Researcher: The target is a DUF6036 domain-containing protein from Acinetobacter.

Target sequence: MTIYSNSPITIAILKLFQELENYILKNHKNLPHGAVKAFIFGGCAFHIHTNARGSNDIDAEIQAIQQLKKHDIVLFLENNDVEYLDDNNLETNLEFDRSFNTSLASVDPDYPERAIPLVANSIVEVYLVSGLDLAISKLARLSDRDIEDIKELYLNGKFSLEAFKKSANNAEMYYATPEQLHSNIQYIVSILSELRG

Starting antibody Fv: VH: EVQLVESGGGLVQPGGSLRLSCEASEITLSEGKSNWVRQAPGKGLEWVSIISPVGFTYYADSVKGRFTISRDNSKNTMYLQMNSLRAEDTAVYYCARGEQIGFLEFWGQGTLVTVSS VL: QSVLTQPPSVSAAPGQKVTISCSGSSSNIERKLVSWYQQLPGTAPKLLIYDDDKRASGIPDRFSGSKSGTSATLGITGLQTGDEADYYCGTRERGSRGVVFGGGTKLTVL

A model of the two together, with the target as the first chain:
């Protein structure tokens, strides 16, 4: 199994986006499938790929057709968290975090082509970014945890070093400060080369 | 019209216990977020506790471990069990209901709790 | 862990306009929807404004809400002596499950 789509956190994410669809349909008519697309990044995406640690935040890129106001969608998501029992049977919640933004993150612009559908053929579609694109998204900040997450994704076979180099270079070309990203790319490539994975 | 009616307030000694009730009419408490909010004499509003539609409970740090919120759906009533009461718990306690956290659409008239030796 | 700051008091004459500010942060007012409550002397609070700028049912249009960045504002026009009350802003803090209230503003109509 390549992803953990039935975990409590995954079910909670999908519940939030179902609530968003219900909200949108109350206020709009005649919307096409994919009128809103959410691409899940961050700790939630890491959990779905690895079944590792939980997360309290939903980091997602939201795309919406022009008929819809993205600002209103983000406000809805940030004000309608979802409750769930975590793997330790503790009551917790999951909140959307608008601070995540692909225009400020390191991303390969082709990431949607590799994304894994979690909800398809609906007004609100939900996608999990690939393990490759998740790893690329961590390059700009590259905290100690980001480094460990990239290593874990690589060791779990989520991407090849060759694919990583290609997508990292694409991300660098579109990043606001490419020189800063370049140093982080070289550092991660050296680490991953030593893992032989 | 929607009504929330609190009861159970009164005078109690420090270390004592008291149970507040909030009975709702024309609104189903289990379909939204039900809150206790208190106001000490001459002071501002302070959120105390919330129970979600699914029954998850949360508390302000100042009351955590001492107060327990609960709901009886068959009576459309929520409760606040207050234990180990302190002088600083003296306040009017309001029942308040909203569909979202941070949005309190309906309020009761409050019940006074006085903690004094 | 943020504090919503309101002026302790404001005053204005009947028929005039007043604004009441509520200052917060990026973890509350900027990201979360703001509500406003009126508390007349000796009574329970009453919802005036929700979702930043929407009037609650039965609230006259001389009450208005707005938000810019980390600050929210309640506007009251055509002041009446019956508007003399305490006013509270409220919102959610990210990561919190309850309402965070401002300290309240006493409106005096002179």
């Amino acid at each position: 199994m390549t992803i953990y789509s039935n975990s409590p956190i995954t079910i909670a994410i999908l519940k939030l986006f179902q609530e968003l669809e219900n909200y949108i349909l109350k206020n709009h008519k005649n919307l096409p499938h994919g009128a809103v697309k959410a691409f899940i990044f961050g700790g939630c995406a890491f959990h779905i790929h690895t079944n590792a640690r939980g997360s309290n935040d939903i980091d997602a890129e939201i795309q919406a057709i022009q008929q819809l106001k993205k600002h209103d969608i983000v406000l809805f998501l940030e004000n309608n968290d979802v409750e769930y029992l975590d793997d330790n049977n503790l009551e917790t919640n999951l909140e959307f975090d608008r601070s995540f933004n692909t225009s400020l993150a390191s991303v390969d612009p082709d990431y949607p082509e590799r994304a894994i559908p979690l909800v398809a053929n609906s007004i609100v579609e939900v996608y999990l970014v690939s393990g490759l694109d998740l790893a690329i998204s961590k390059l700009a900040r590259l905290s100690d945890r980001d480094i460990e997450d990239i290593k874990e994704l690589y060791l779990n076979g989520k991407f090849s070093l060759e694919a990583f180099k290609k997508s990292a270079n694409n991300a660098e070309m579109y990043y606001a400060t490419p020189e800063q990203l370049h140093s982080n790319i070289q550092y991660i490539v050296s680490i991953l080369s030593e893992l032989r994975g | 019209e929607v009504q929330l009616v609190e009861s159970g307030g009164g005078l109690v000694q420090p270390g004592g216990s008291l149970r507040l009730s909030c009975e709702a009419s024309e609104i189903t408490l289990s379909e939204g977020k039900s809150n206790w909010v208190r106001q000490a004499p001459g002071k501002g509003l302070e959120w105390v506790s919330i129970i979600s539609p699914v029954g998850f409970t949360y508390y302000a740090d100042s009351v955590k471990g001492r107060f327990t919120i609960s709901r009886d759906n068959s009576k459309n009533t929520m409760y606040l069990q207050m234990n180990s009461l302190r002088a600083e718990d003296t306040a009017v306690y309001y029942c308040a209901r909203g569909e979202q956290i941070g949005f309190l659409e309906f309020w009761g008239q409050g019940t006074l709790v006085t903690v004094s030796s | 862990q943020s504090v919503l700051t309101q002026p302790p008091s404001v005053s204005a004459a009947p028929g005039q306009k007043v604004t009441i500010s509520c200052s917060g942060s990026s973890s509350n007012i900027e990201r979360k929807l703001v509500s406003w409550y009126q508390q007349l002397p000796g009574t329970a609070p009453k919802l005036l404004i929700y979702d930043d700028d929407k009037r609650a049912s039965g609230i006259p249009d001389r009450f208005s809400g707005s938000k810019s960045g980390t600050s929210a504002t309640l506007g009251i026009t055509g002041l009446q002596t019956g508007d003399e009350a305490d006013y509270y802003c409220g919102t959610r803090e990210r990561g919190s499950r309850g309402v965070v209230f401002g300290g309240g503003t006493k409106l005096t109509v002179l």

Modeller: Every structure here is predicted, and every verdict on binding is computed from those structures rather than measured.

Researcher: Numbering each chain sequentially, with H: for heavy, L: for light and no prefix for the target, what does H:T57I/L:L33M/L:S96G do?

Modeller: It is predicted to impair binding, so the starting design remains the reference. The variant has no reliable placement. In the reference, L:Leu33 rests against Leu75 and Asn79, with a backbone hydrogen bond to Asn79, while the other two residues only graze the target. Methionine may fit less well, but the mutations can't be separated.

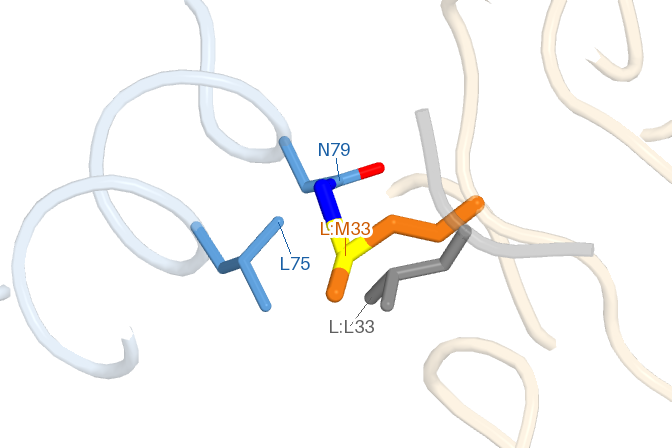
L:L33M beside Leu75 and Asn79, with the old side chain gray, the new one orange and target residues blue. Each close-up shows one of several predicted models, with close polar atoms joined by dashes; a bond that most other predictions lack is treated as absent in the text.

Researcher: What about H:F56Y/L:R94K?

Modeller: The predicted effect is negative, and the docking becomes uncertain. H:Phe56 lies against Glu83, Tyr84, Leu85 and Glu91, while L:Arg94 forms salt bridges with Asp57 and Glu95 and hydrogen-bonds to the Phe96 backbone. Lysine keeps the charge but may not reach so many partners, and tyrosine's hydroxyl may be hard to accommodate.

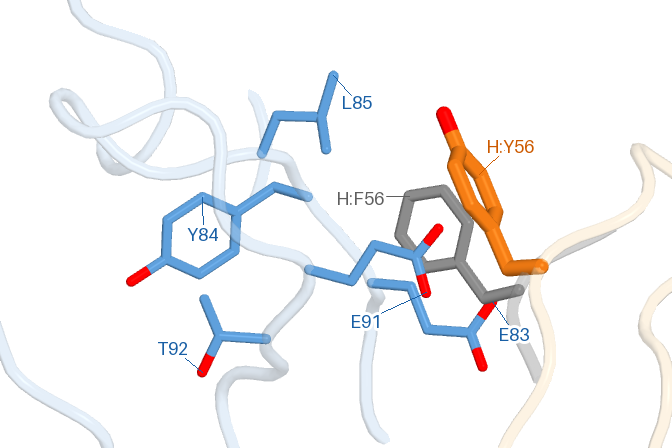
H:F56Y overlaid on the reference pose, near Glu83, Tyr84, Leu85 and Glu91.

Researcher: And L:R31S alone?

Modeller: It is computed to be unfavorable, with no settled binding mode. L:Arg31, in CDR-L1, pairs with Asp97 and leans on Glu78 and Arg98. Those contacts apparently outweigh any repulsion from Arg98, and serine is too short to replace them.

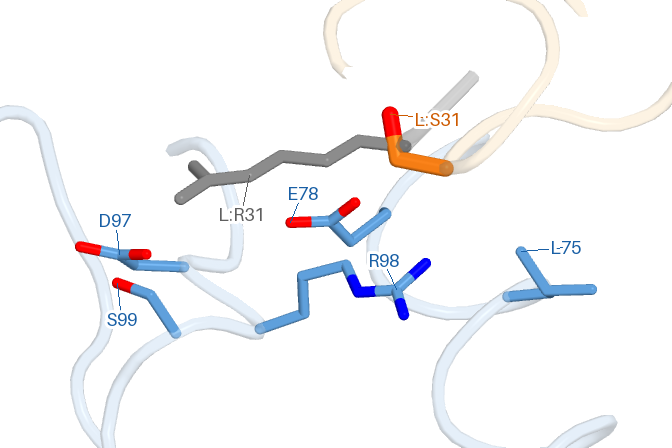
L:R31S near Glu78, Asp97 and Arg98.

Researcher: How does H:V54N fare?

Modeller: It is predicted to improve binding greatly and becomes the reference. Valine in CDR-H2 only brushes Glu83, whereas asparagine hydrogen-bonds to it. The gain probably comes from giving that carboxylate a donor in place of a nonpolar neighbor.

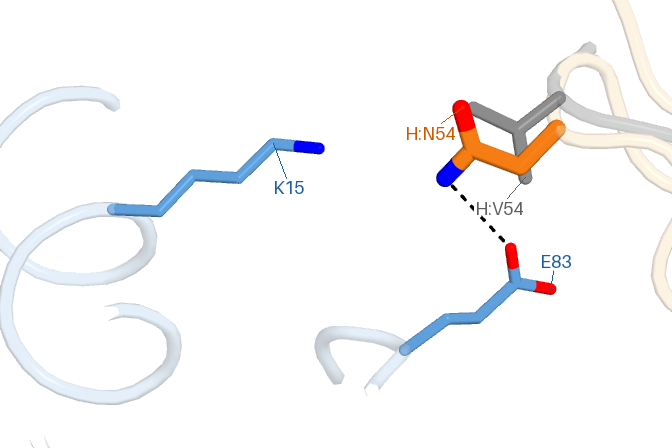
H:V54N with Lys15 and Glu83.

Researcher: What happens with L:G95F?

Modeller: The variant is far less likely to bind, by the model, and has no dependable pose. L:Gly95 hydrogen-bonds to Glu95 through its backbone. A bulky ring may prevent that close approach or distort CDR-L3.

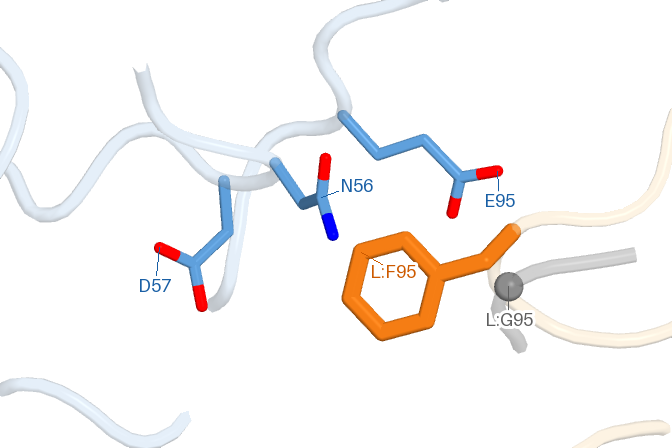
L:G95F near Asp57 and Glu95.

Researcher: And H:Y58D/L:E30D/L:R97L?

Modeller: That is predicted to be very damaging, leaving the complex ill-defined. Leucine cannot make L:Arg97's salt bridges with Asp81 and Glu83. Aspartate also puts negative charge where H:Tyr58 skims Glu83, while L:Glu30 has only marginal contact with Arg98. Any of the three could contribute.

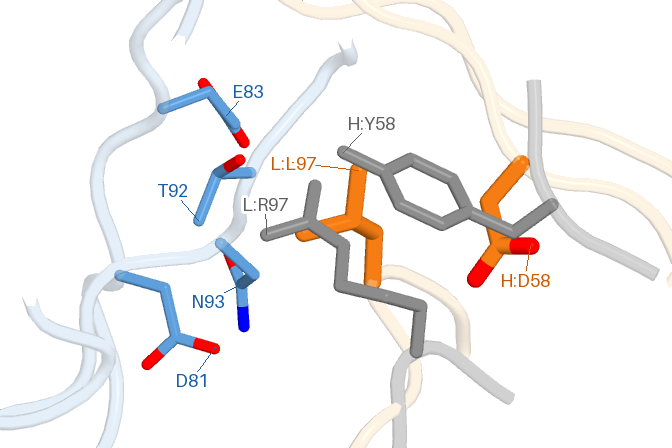
L:R97L and H:Y58D near Asp81, Glu83, Thr92 and Asn93.

Researcher: What does H:F56L/L:G95W give?

Modeller: A strongly negative predicted effect, with no trustworthy placement. Leucine offers less surface than H:Phe56 to the strand around Tyr84. But tryptophan, like phenylalanine before it, adds bulk at L:Gly95, which might suffice to explain the loss.

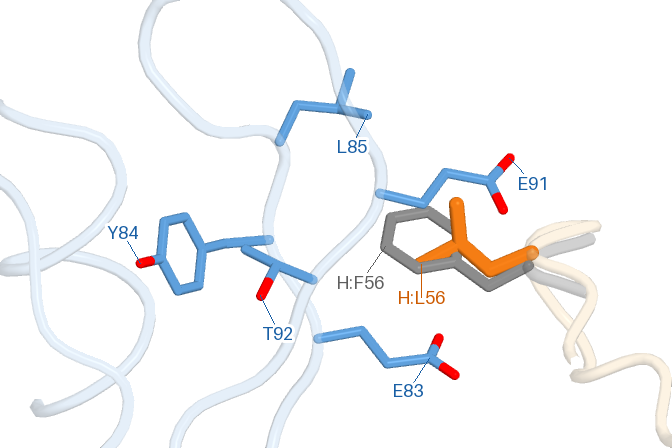
H:F56L overlaid on the reference pose, near Glu83, Tyr84, Leu85 and Glu91.

Researcher: How about L:E30R?

Modeller: It is computed to be highly unfavorable, and no clear pose emerges. L:Glu30 only grazes Arg98, so lost contact explains little. Placing another arginine beside Arg98 and L:Arg31 may create repulsion.

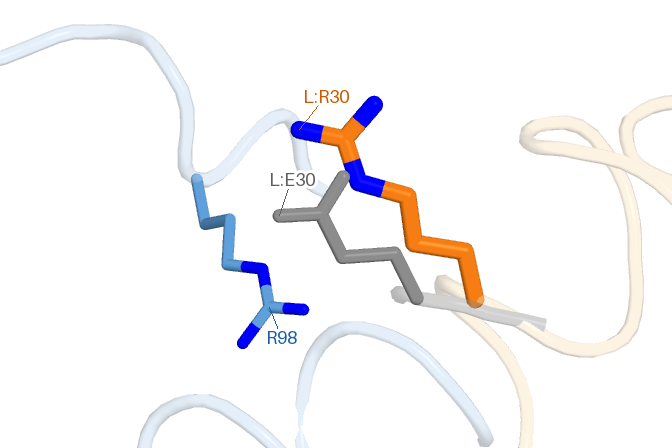
L:E30R beside Arg98.

Researcher: And H:F56Y/L:L33E?

Modeller: This is predicted to impair binding severely, and the docking is unresolved. Besides altering the H:Phe56 ring, it puts a carboxylate where L:Leu33 meets Leu75, on an already acidic face. Either could be responsible.

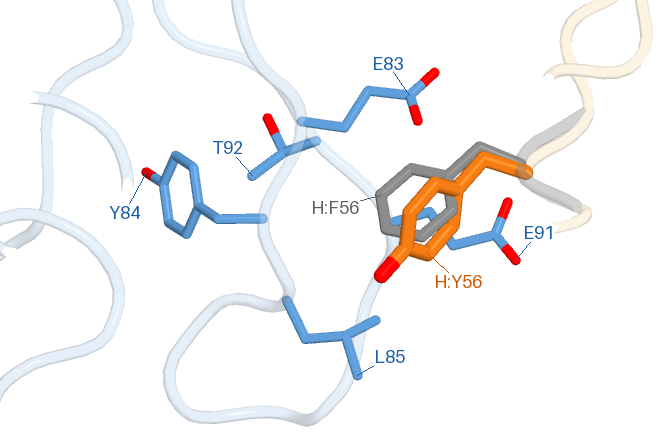
H:F56Y overlaid on the reference pose, near Glu83, Tyr84, Leu85 and Glu91.

Researcher: What about H:E99D/H:I101K/L:E30M?

Modeller: It is predicted to be advantageous, and all three mutations enter the reference. The contacts hardly explain why. H:Asp99, like the glutamate, has no stable partner. H:Lys101 brushes Asn79 and Asn80 where isoleucine brushed Asp81, and L:Met30 still just grazes Arg98. A more positive net charge may suit this surface, with neutral methionine avoiding repulsion from Arg98.

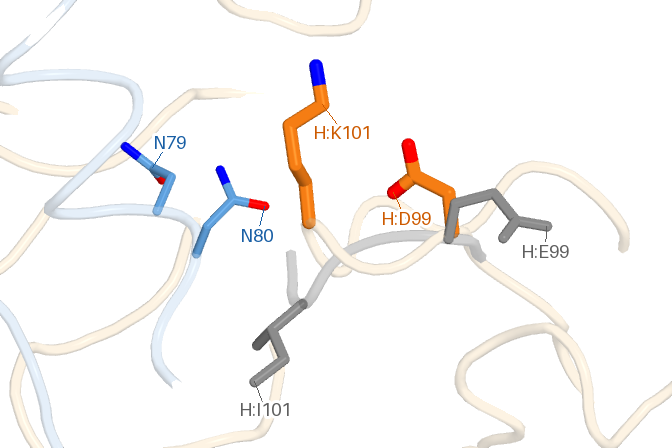
H:I101K and H:E99D with Asn79 and Asn80, the previous binder overlaid on the new pose.

Researcher: What does H:K33F/H:T57H do?

Modeller: The variant is more likely to bind, by the model, and takes over as the reference. H:His57 keeps threonine's backbone hydrogen bond to Glu91 and adds one from its side chain. H:Tyr58 now also settles against Glu83. In CDR-H1, H:Phe33 trades lysine's faint contact with Asp81 for a faint one with Glu83. The new bond is a plausible cause, though not isolated.

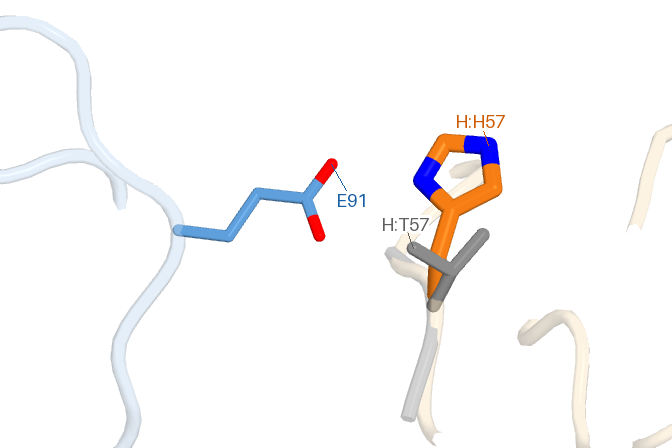
H:T57H beside Glu91.

Researcher: And H:F56Y/L:L33K?

Modeller: It is predicted to be highly damaging, without a credible pose. Lysine, like glutamate, brings charge to L:Leu33's contact with Leu75. Yet tyrosine again replaces H:Phe56 against the strand, so the cause stays ambiguous.

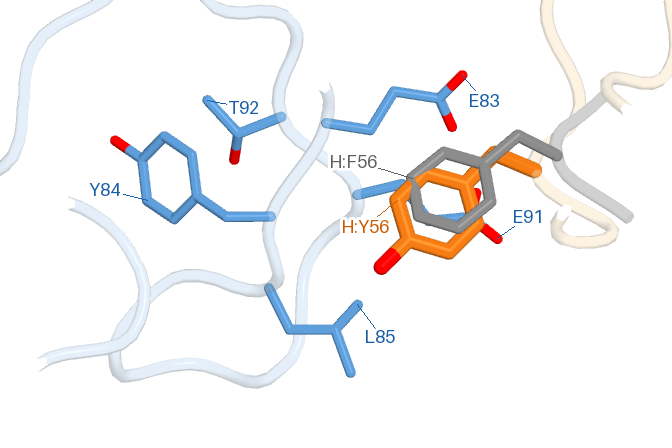
H:F56Y near Glu83, Tyr84, Leu85 and Glu91.

Researcher: How does H:K101Q/L:L33Q/L:R94Y compare?

Modeller: Its predicted effect is strongly negative. L:Tyr94 hydrogen-bonds to Asp57 and lies along Glu95, Phe96 and Asp97, but arginine's salt bridges and bonds to the target backbone disappear. L:Gln33 loosens from Leu75 and Asn79, L:Arg31 loses contacts with Glu78 and Asn79, and H:Tyr58 no longer presses on Glu83. New hydrogen bonds from H:Gln101 and H:Gln100 to the Asn79 backbone apparently cannot compensate.

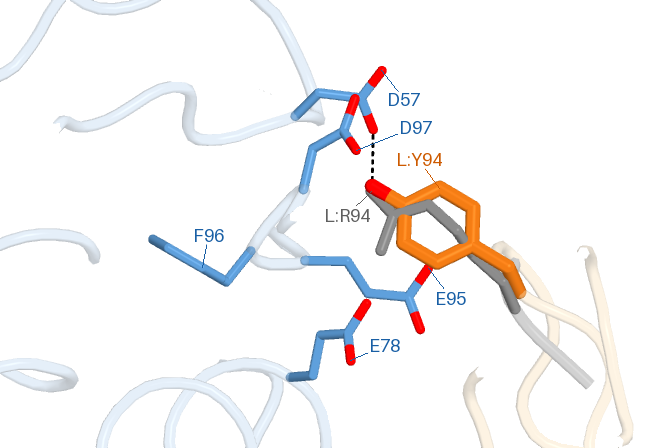
L:R94Y among Asp57, Glu95, Phe96 and Asp97.

Researcher: What about H:N54S/L:R92E/L:R94S?

Modeller: It is computed to be very unfavorable. H:Ser54 preserves the hydrogen bond to Glu83, so suspicion falls on CDR-L3. L:Glu92 loses arginine's salt bridge with Asp81, and L:Ser94 retains only a glancing contact with Glu95. H:Lys101 gains contact with Asp81, but H:Gln100 lets go of Asn80 and L:Arg31 stops leaning on Glu78.

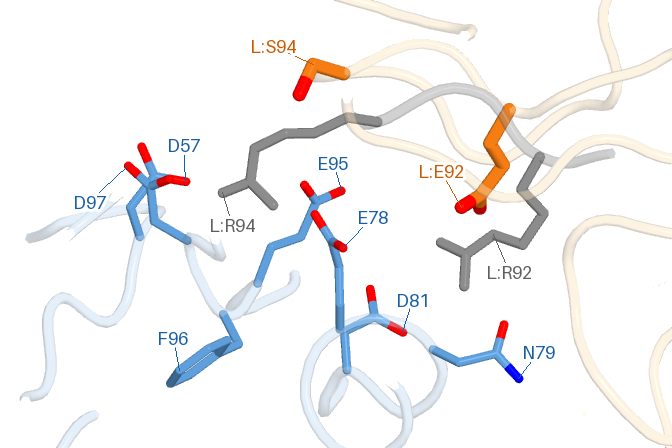
L:R94S and L:R92E near Asp57, Asp81 and Glu95.

Researcher: And H:F56H/H:K101F?

Modeller: That variant is much less likely to bind, by the model, and its placement is uncertain. Histidine offers a smaller, more polar ring to Tyr84 and Leu85. Phenylalanine removes the charge of H:Lys101, which rests against Asn79. Both may matter.

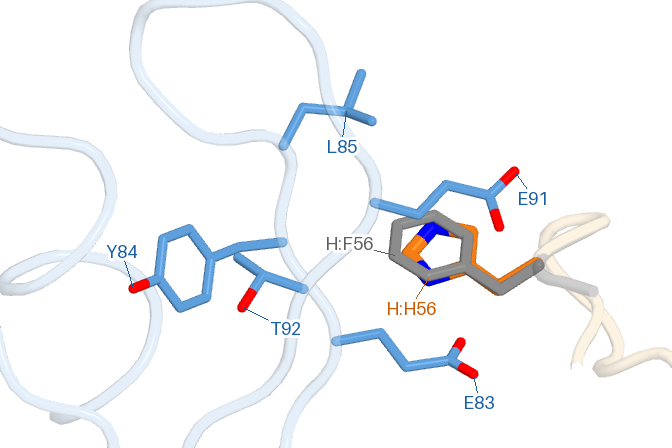
H:F56H overlaid on the reference pose, near Glu83, Tyr84, Leu85 and Glu91.

Researcher: What does L:R97L do by itself?

Modeller: It is predicted to impair binding sharply, with no convincing pose. L:Arg97 forms a salt bridge with Asp81, which leucine cannot do. This suggests the same mutation could account for much of the loss in H:Y58D/L:E30D/L:R97L.

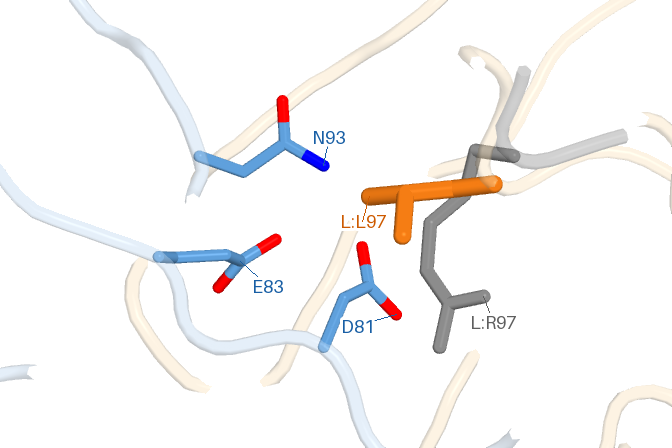
L:R97L overlaid on the reference pose, near Asp81, Glu83 and Asn93.

Researcher: And L:R92L?

Modeller: It is predicted to be severely damaging, and the model cannot place the antibody reliably. L:Arg92 also pairs with Asp81. Neither leucine nor the earlier glutamate can form that bridge, so positive charge seems important here.

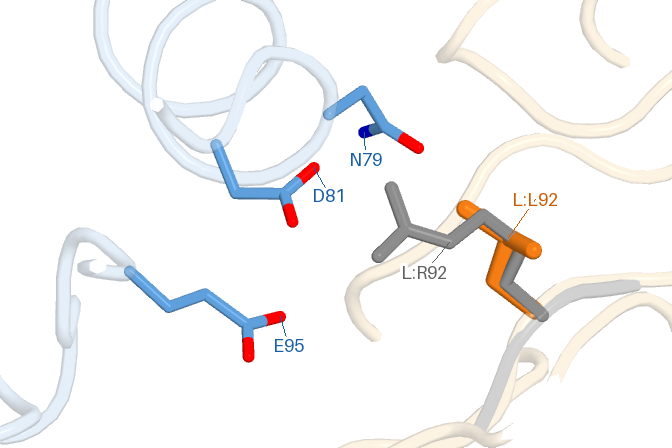
L:R92L overlaid on the reference pose, near Asn79, Asp81 and Glu95.

Researcher: Which design comes out best overall?

Modeller: The one carrying H:K33F/H:V54N/H:T57H/H:E99D/H:I101K/L:E30M. It has a confidently modelled interface and is predicted to bind far better than the starting design.

Final sequence: VH: EVQLVESGGGLVQPGGSLRLSCEASEITLSEGFSNWVRQAPGKGLEWVSIISPNGFHYYADSVKGRFTISRDNSKNTMYLQMNSLRAEDTAVYYCARGDQKGFLEFWGQGTLVTVSS VL: QSVLTQPPSVSAAPGQKVTISCSGSSSNIMRKLVSWYQQLPGTAPKLLIYDDDKRASGIPDRFSGSKSGTSATLGITGLQTGDEADYYCGTRERGSRGVVFGGGTKLTVL

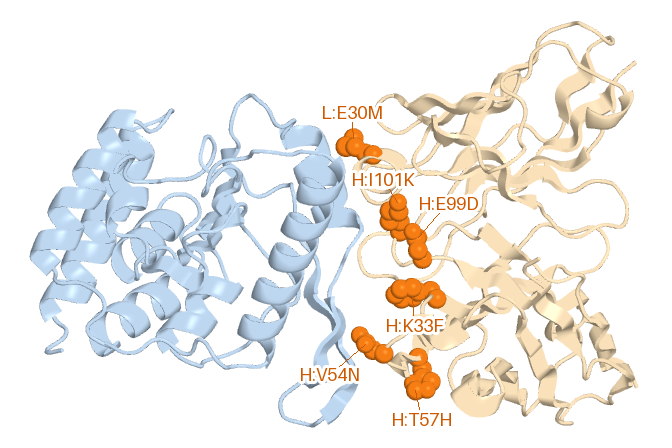
The final complex, with the target pale blue, the binder pale orange and mutated side chains as orange spheres.

Researcher: What does this target want from a binder?

Modeller: The predictions favor well-placed positive charges and hydrogen-bond donors against a largely acidic surface. On the light chain, that means L:Arg31 for Glu78 and Asp97, L:Arg92 and L:Arg97 for Asp81, and L:Arg94 and L:Lys32 for Glu95, with L:Arg94 also reaching Asp57. On the heavy chain, H:Ser52, H:Asn54 and H:Tyr58 hydrogen-bond to Glu83, H:His57 to Glu91 and H:Gln100 to Asn80.

The predictions also favor keeping nonpolar H:Phe56 against Tyr84 and Leu85, and L:Leu33 against Leu75, although these two, like L:Arg94, are only ever mutated in combination. They argue against removing the interface arginines, adding bulk at L:Gly95, or placing arginine at L:30 beside the target's Arg98.